Interviewer: The target is a DUF3168 domain-containing protein, with this sequence: MAGIKYDTGGSAVMTKAIDELINRFPGWTEEEEVVFSFISDDSGVAWYPVSGAVIEREKKTIVGEVRQTCQYPFYVLYRTASTSEHLRINVKEKLDKLGEWLERQEITVSRQNYKLDRYPEIGGRKINSIRRTTPSYNANNYDDGICDWVVYITVQYENNYFE

The starting minibinder is: SKQEELFRVMFQAVQTAPEEAKEEAQYKHPWVLAAMPKDPEDIEKTKEMIEKLKELIKFLEKVNPEYAERLKKFLEQ

Computed backbone of the complex, before any changes:
């Protein structure tokens, strides 16, 4: 809390942009819609912002330009039954491919190649990179056989403007 | 792996924290992740990660002591 500074306008625009971008991942089936900040008790795919858009660095120039480097961390949660090793491997692989695709690496889905050619422009903010901070991992296992798989991802962007 | 187990315990610690404490826990958690060394022999990066993890643990002792104790075990190596 103390000392944390946020690009509050950036948090809103990043939330909308990330929601749209994540749902463009070619690895989702028709049944897999990524839902913002909500997941049912037994299944689904969701994403959650973590801390909002944190200002990591800020510099002001003598001509009045403000230059901010910001981080927008979020995670993707895939909840499904853990009844078979094949299912768990498939979920892990899908989340790893999501991370690769967001990093603008070429991925293969159903024998077709895909690559995110460019990041969207977002409200006067330029995305420098999207990078995983973890590989996909098993975050929870429940007594009824349900499990959660998670991958953490951070967007780094520039927010430059004149005061 | 030990790294995967650490990720899991940190995730659970944040998810089970009281709602009023979640904002600060969620802020501290990504900083630990960002400090994770890519090379396990990178002493400086490892020290940075340990410092961030200790900060998270110290905060959790107040709001989620069960998970604070579980995370302390990773510091014992």

Designer: Every structure and effect here is predicted, and none rests on a binding measurement.

Interviewer: What does the first step, Q26T in the binder's second helix, do?

Designer: It is predicted to destabilize the complex severely. The binder's Gln26 lies against Val50 in a target loop, whereas the threonine variant has no reliable placement. A shorter, branched side chain may fit poorly in this setting. The starting design stays.

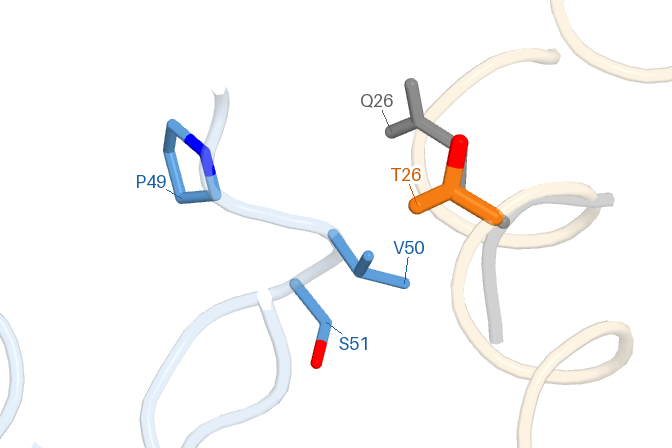
Q26T beside target Pro49, Val50 and Ser51, with the old side chain gray, the new one orange and target residues blue. Throughout, dashed lines are the polar contacts of just the one model drawn; the discussion ignores those that don't recur across predictions.

Interviewer: And A35K, in the same helix?

Designer: Predicted affinity falls sharply, so alanine stays. The binder's Ala35 has no lasting contact with the target, yet with a long, charged lysine there the binding position becomes uncertain. The contacts do not explain why.

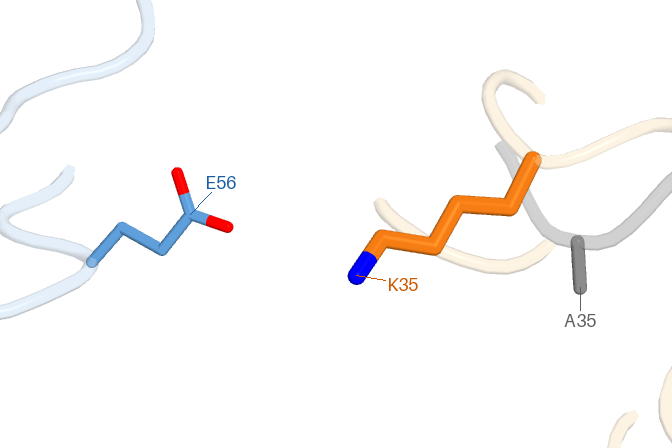
A35K near target Glu56, overlaid on the earlier design's pose.

Interviewer: How does F7A+R8K+L33F fare?

Designer: It is far inferior by the score. In the binder's first helix, Phe7 rests on target Thr134, Pro135 and Tyr137, while Arg8 hydrogen-bonds to the backbone of target Asn138 and touches Ala139. From the second helix, Leu33 meets target Thr134 and Tyr152. With all three replaced, no dependable arrangement emerges, and the blame cannot be divided.

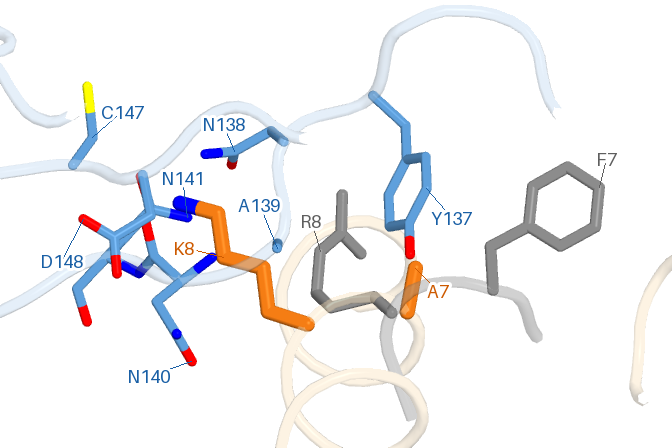
F7A+R8K by target Tyr137, Asn138 and Ala139, overlaid on the earlier design's pose.

Interviewer: What about F7L+H29F+L33P?

Designer: The modelled interface deteriorates badly, leaving the binder's position unresolved. Phenylalanine cannot make the hydrogen bond that binder His29 forms with target Tyr152, and leucine offers target Tyr137 no ring. Proline also tends to disrupt helices. Any of these could contribute.

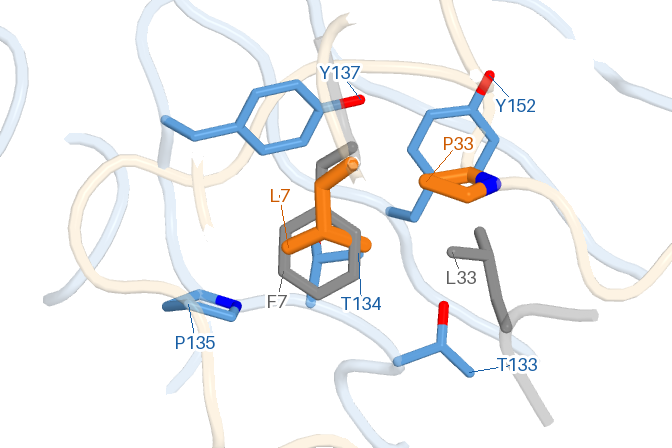
L33P+F7L near target Thr134, Pro135, Tyr137 and Tyr152, overlaid on the earlier design's pose.

Interviewer: What happens with H29E alone?

Designer: It is predicted to be harmful. The binder's histidine both presses against and hydrogen-bonds to Tyr152 on a target strand, while the glutamate variant cannot be placed with confidence. I infer that a negative, ringless side chain is a poor neighbour for that tyrosine.

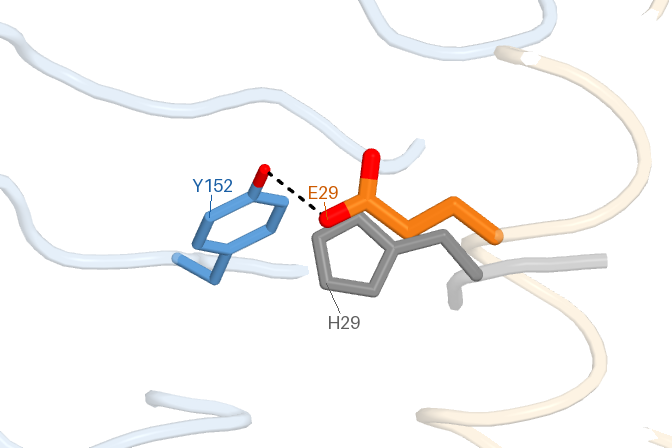
H29E next to target Tyr152.

Interviewer: And R8H, in the first helix?

Designer: Predicted affinity drops steeply, and the binding arrangement is again uncertain. The binder's Arg8 reaches the backbone of target Asn138, and a shorter, stiffer histidine may be unable to present a hydrogen-bonding group at that spot.

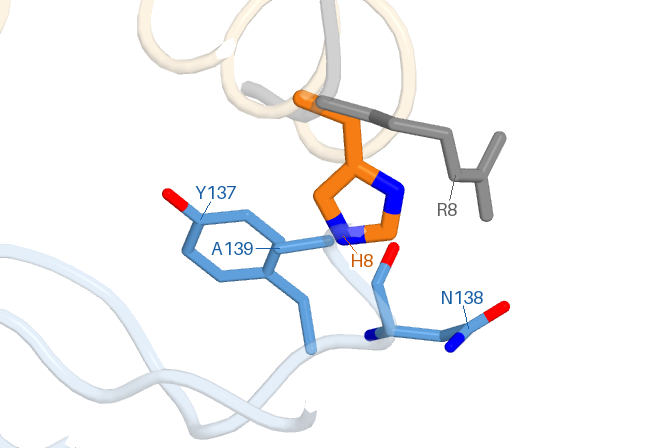
R8H beside target Tyr137, Asn138 and Ala139, overlaid on the earlier design's pose.

Interviewer: What does F7Y do?

Designer: This substitution is predicted to destabilize the complex, so the starting design is still the best design so far. Tyrosine adds only a hydroxyl to the binder ring lying on target Thr134, Pro135 and Tyr137, yet no clear docking remains. Perhaps the rigid ring holds that hydroxyl at an awkward angle.

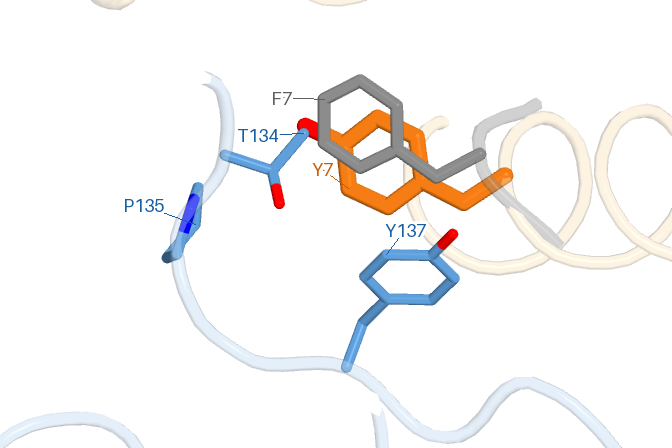
F7Y with target Thr134, Pro135 and Tyr137.

Interviewer: How does P30F+K58E+E76N turn out?

Designer: The modelled interface improves greatly, and all three substitutions carry forward. Binder Pro30 touches target Val50 and Pro73, while its replacement, Phe30, lies on Gln71 and Pro73. Binder Glu23 gains a hydrogen bond to target Tyr6, and binder His29 loses its bond to Tyr152, so that bond appears dispensable. Binder positions 58 and 76, in the third and fourth helices, make no regular target contact before or after. A broad ring on the target's strands, with proline removed from a helix, is a plausible explanation, but P30F is not tested alone.

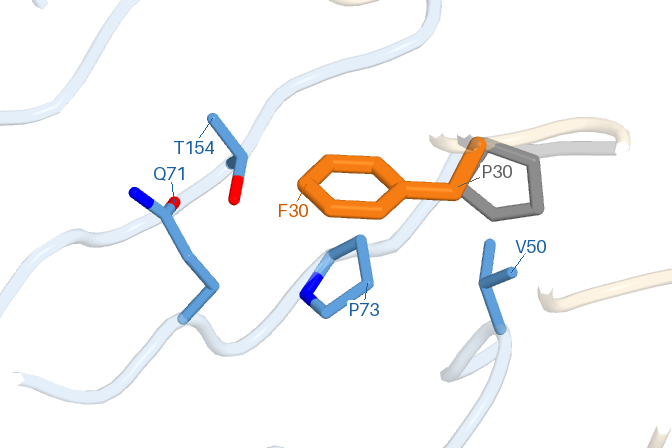
P30F among target Val50, Gln71, Pro73 and Thr154.

Interviewer: From that design, what does F11V do?

Designer: It is predicted to be very harmful and is dropped. The binder's Phe11 nestles among target Tyr75, Ala139, Val150 and Tyr152, whereas valine only grazes Tyr137 and Tyr152. Binder Glu4 and Gln12 also lose backbone hydrogen bonds to target Asn138 and Ala139, and binder Arg8 comes off Ala139. The ring seems to fill a hydrophobic patch and steady the whole helix.

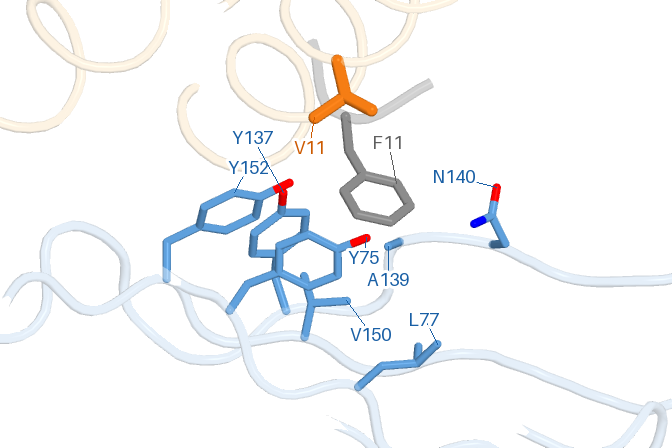
F11V amid target Tyr75, Tyr137, Ala139, Val150 and Tyr152.

Interviewer: And F7R?

Designer: Predicted affinity rises, making this the best design so far. Arginine covers the same target residues as phenylalanine: Thr134, Pro135 and Tyr137. Its flexible chain may lie along them while keeping its polar tip in water, which tyrosine might not manage.

Other contacts shift too. Binder Gln15 switches its hydrogen bond from target Tyr75 to Asn140, binder Gln26 bonds to the backbone of target Pro49, and binder Tyr27 meets target Ser51. Binder Glu23 and Phe30 let go of target Tyr6 and Gln71, respectively.

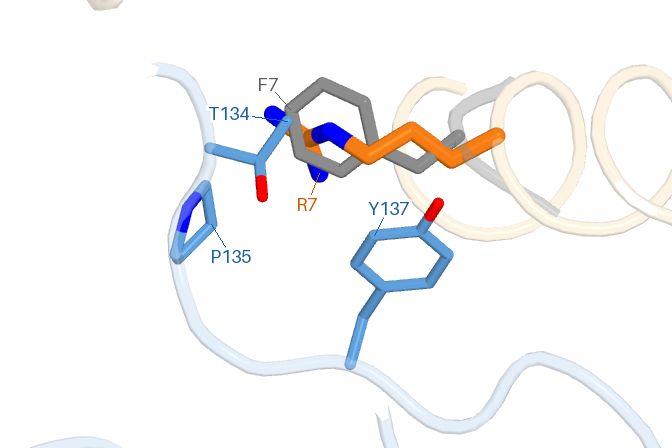
F7R against target Thr134, Pro135 and Tyr137.

Interviewer: What comes of R7N+R8K+E24L?

Designer: The variant is much inferior by the score and is set aside. Binder Asn7 retains only target Tyr137, Lys8 touches target Ala139 but lacks the backbone bond to Asn138, and Leu24 scarcely reaches target Met1, where glutamate rested. Binder Gln26 also loses its bonds to the target backbone. A few new contacts, including binder Phe30 with target Thr154, apparently do not compensate. No single substitution can be blamed.

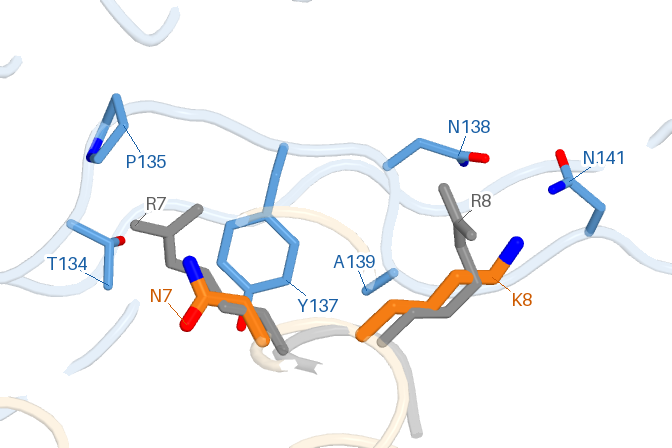
R8K+R7N near target Thr134, Pro135, Tyr137, Asn138 and Ala139.

Interviewer: And F11Q+Q15Y+Y27F?

Designer: Together they are predicted to destabilize the complex strongly, and none is kept. Binder Gln11 hydrogen-bonds to target Tyr137 and Tyr152 but abandons Tyr75 and Val150. Binder Tyr15 merely brushes target Tyr142, giving up glutamine's bond to Asn140, while Phe27 keeps tyrosine's contacts with target Met1, Ile4 and Ser51. Given F11V, I suspect that polar bonds cannot replace the ring at binder position 11, though this step does not isolate it.

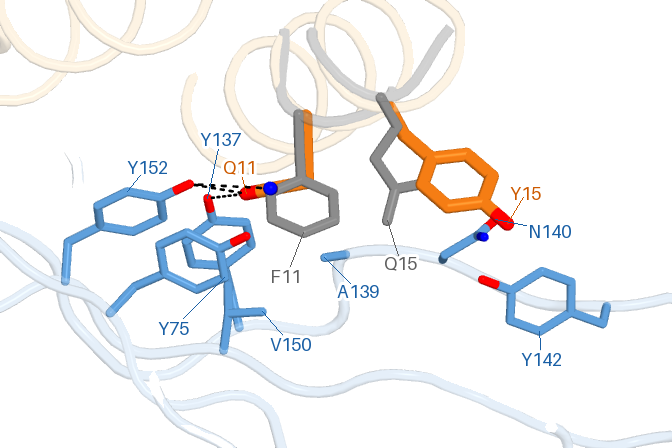
F11Q+Q15Y with target Tyr75, Tyr137, Asn140, Tyr142 and Tyr152.

Interviewer: What about W31L, in the second helix?

Designer: It is superior by the score and joins the best design so far. Neither tryptophan nor leucine makes a consistent target contact from this binder position, so contacts do not account for the gain. Leucine might suit the binder's own fold better.

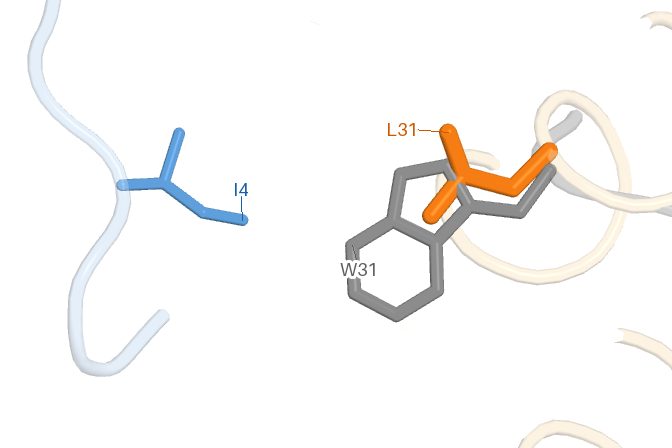
W31L near target Ile4.

Interviewer: What does Q26T do on this background?

Designer: This time predicted affinity is about unchanged, and glutamine stays. Threonine still touches target Val50 but loses the hydrogen bonds to the backbone of Pro49 and Val50. Binder Glu4, Arg7 and Phe11 also slip from target Tyr137, Thr134 and Tyr152, respectively. The intervening substitutions may have made the interface more forgiving than it was in the first step.

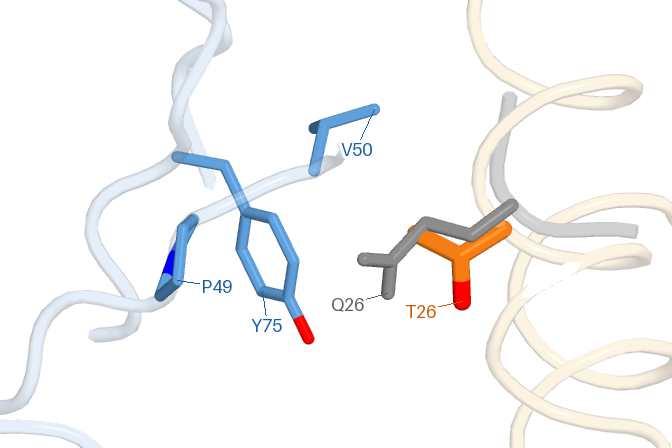
Q26T beside target Pro49, Val50 and Tyr75.

Interviewer: And K2R, near the binder's beginning?

Designer: It is predicted to be harmless, but brings no gain and is not adopted. Both side chains are positive and neither steadily engages the target. Binder Glu4 loses contact with target Tyr137 at no evident cost.

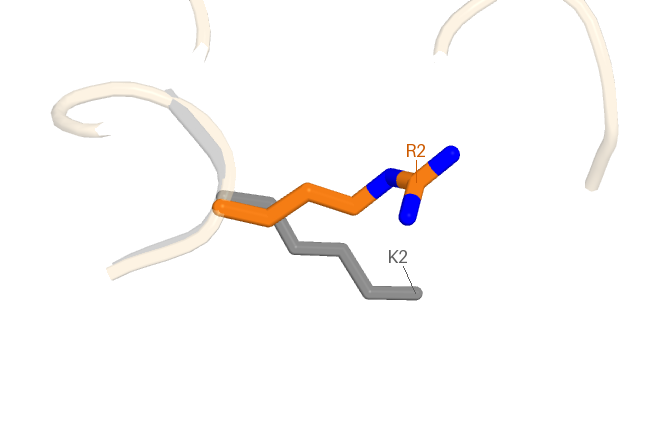
K2R, with no target residue close enough to be drawn.

Interviewer: How does R8Q fare?

Designer: The modelled interface neither improves nor deteriorates appreciably, so arginine remains. Glutamine keeps the backbone bond to target Asn138 and the contact with Ala139, and also bonds to the Asn138 side chain. Binder Phe11 and Gln12 gain packing against target Asn140, while Glu4, Arg7 and Phe11 lose the same contacts as with Q26T. Beside R8H, this suggests that a flexible hydrogen-bond donor matters more here than positive charge.

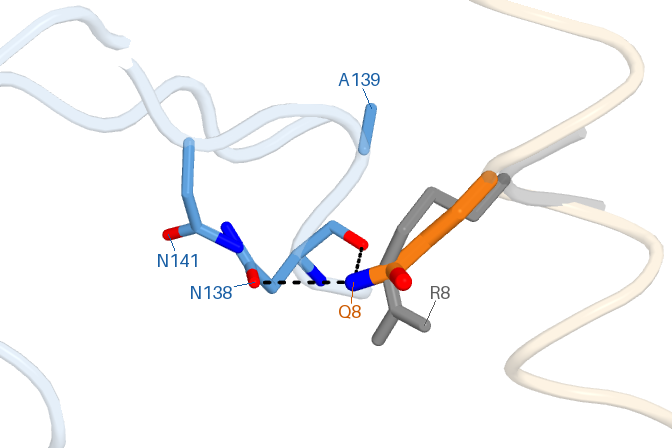
R8Q with target Asn138, Ala139 and Asn141.

Interviewer: And E23D, in the second helix?

Designer: It is about level by the score and is not kept. At this binder position, glutamate and the shorter aspartate carry the same charge, and both only skim target Met1.

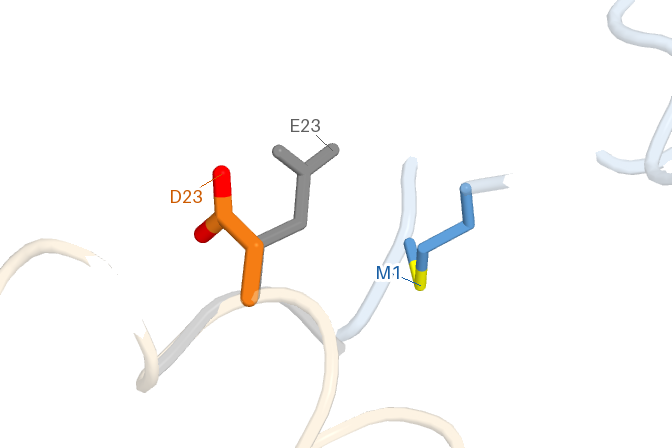
E23D near target Met1.

Interviewer: Which design is best overall?

Designer: The one carrying F7R+P30F+W31L+K58E+E76N. It is far superior to the start by the score, and its interface is predicted with confidence. Its sequence is: SKQEELRRVMFQAVQTAPEEAKEEAQYKHFLVLAAMPKDPEDIEKTKEMIEKLKELIEFLEKVNPEYAERLKKFLNQ

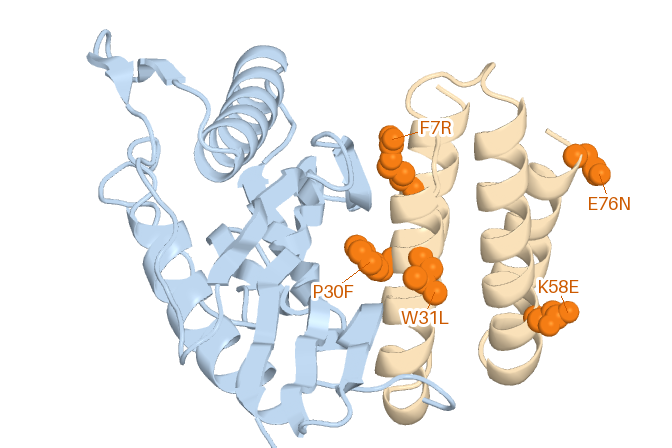
The whole final complex, with the target pale blue, the binder pale orange and side chains that differ from the start as orange spheres.

Interviewer: What does this target want from a binder?

Designer: The predictions favor two helices laid against its strands and neighbouring loops. In the binder's first helix, they favor a large hydrophobic ring at position 11, among target Tyr75, Ala139, Val150 and Tyr152, and arginine at 7, across target Thr134, Pro135 and Tyr137. Binder position 8 suits arginine or glutamine bonding to the backbone of target Asn138. Binder Gln12 and Gln15 add bonds around target Asn140, though neither is tested alone.

In the second helix, the favored design has Gln26 at target Pro49 and Val50, Tyr27 near the target's amino terminus, His29 and Leu33 against target Tyr152, and Phe30 over target Val50, Pro73 and Thr133. Leucine is preferred to tryptophan at binder position 31, despite making no steady contact.

The predictions argue against shrinking binder Phe11 and, at least in the starting design, against tyrosine at 7, histidine at 8, threonine at 26, glutamate at 29 and lysine at 35. As Q26T shows, such costs can depend on the rest of the binder.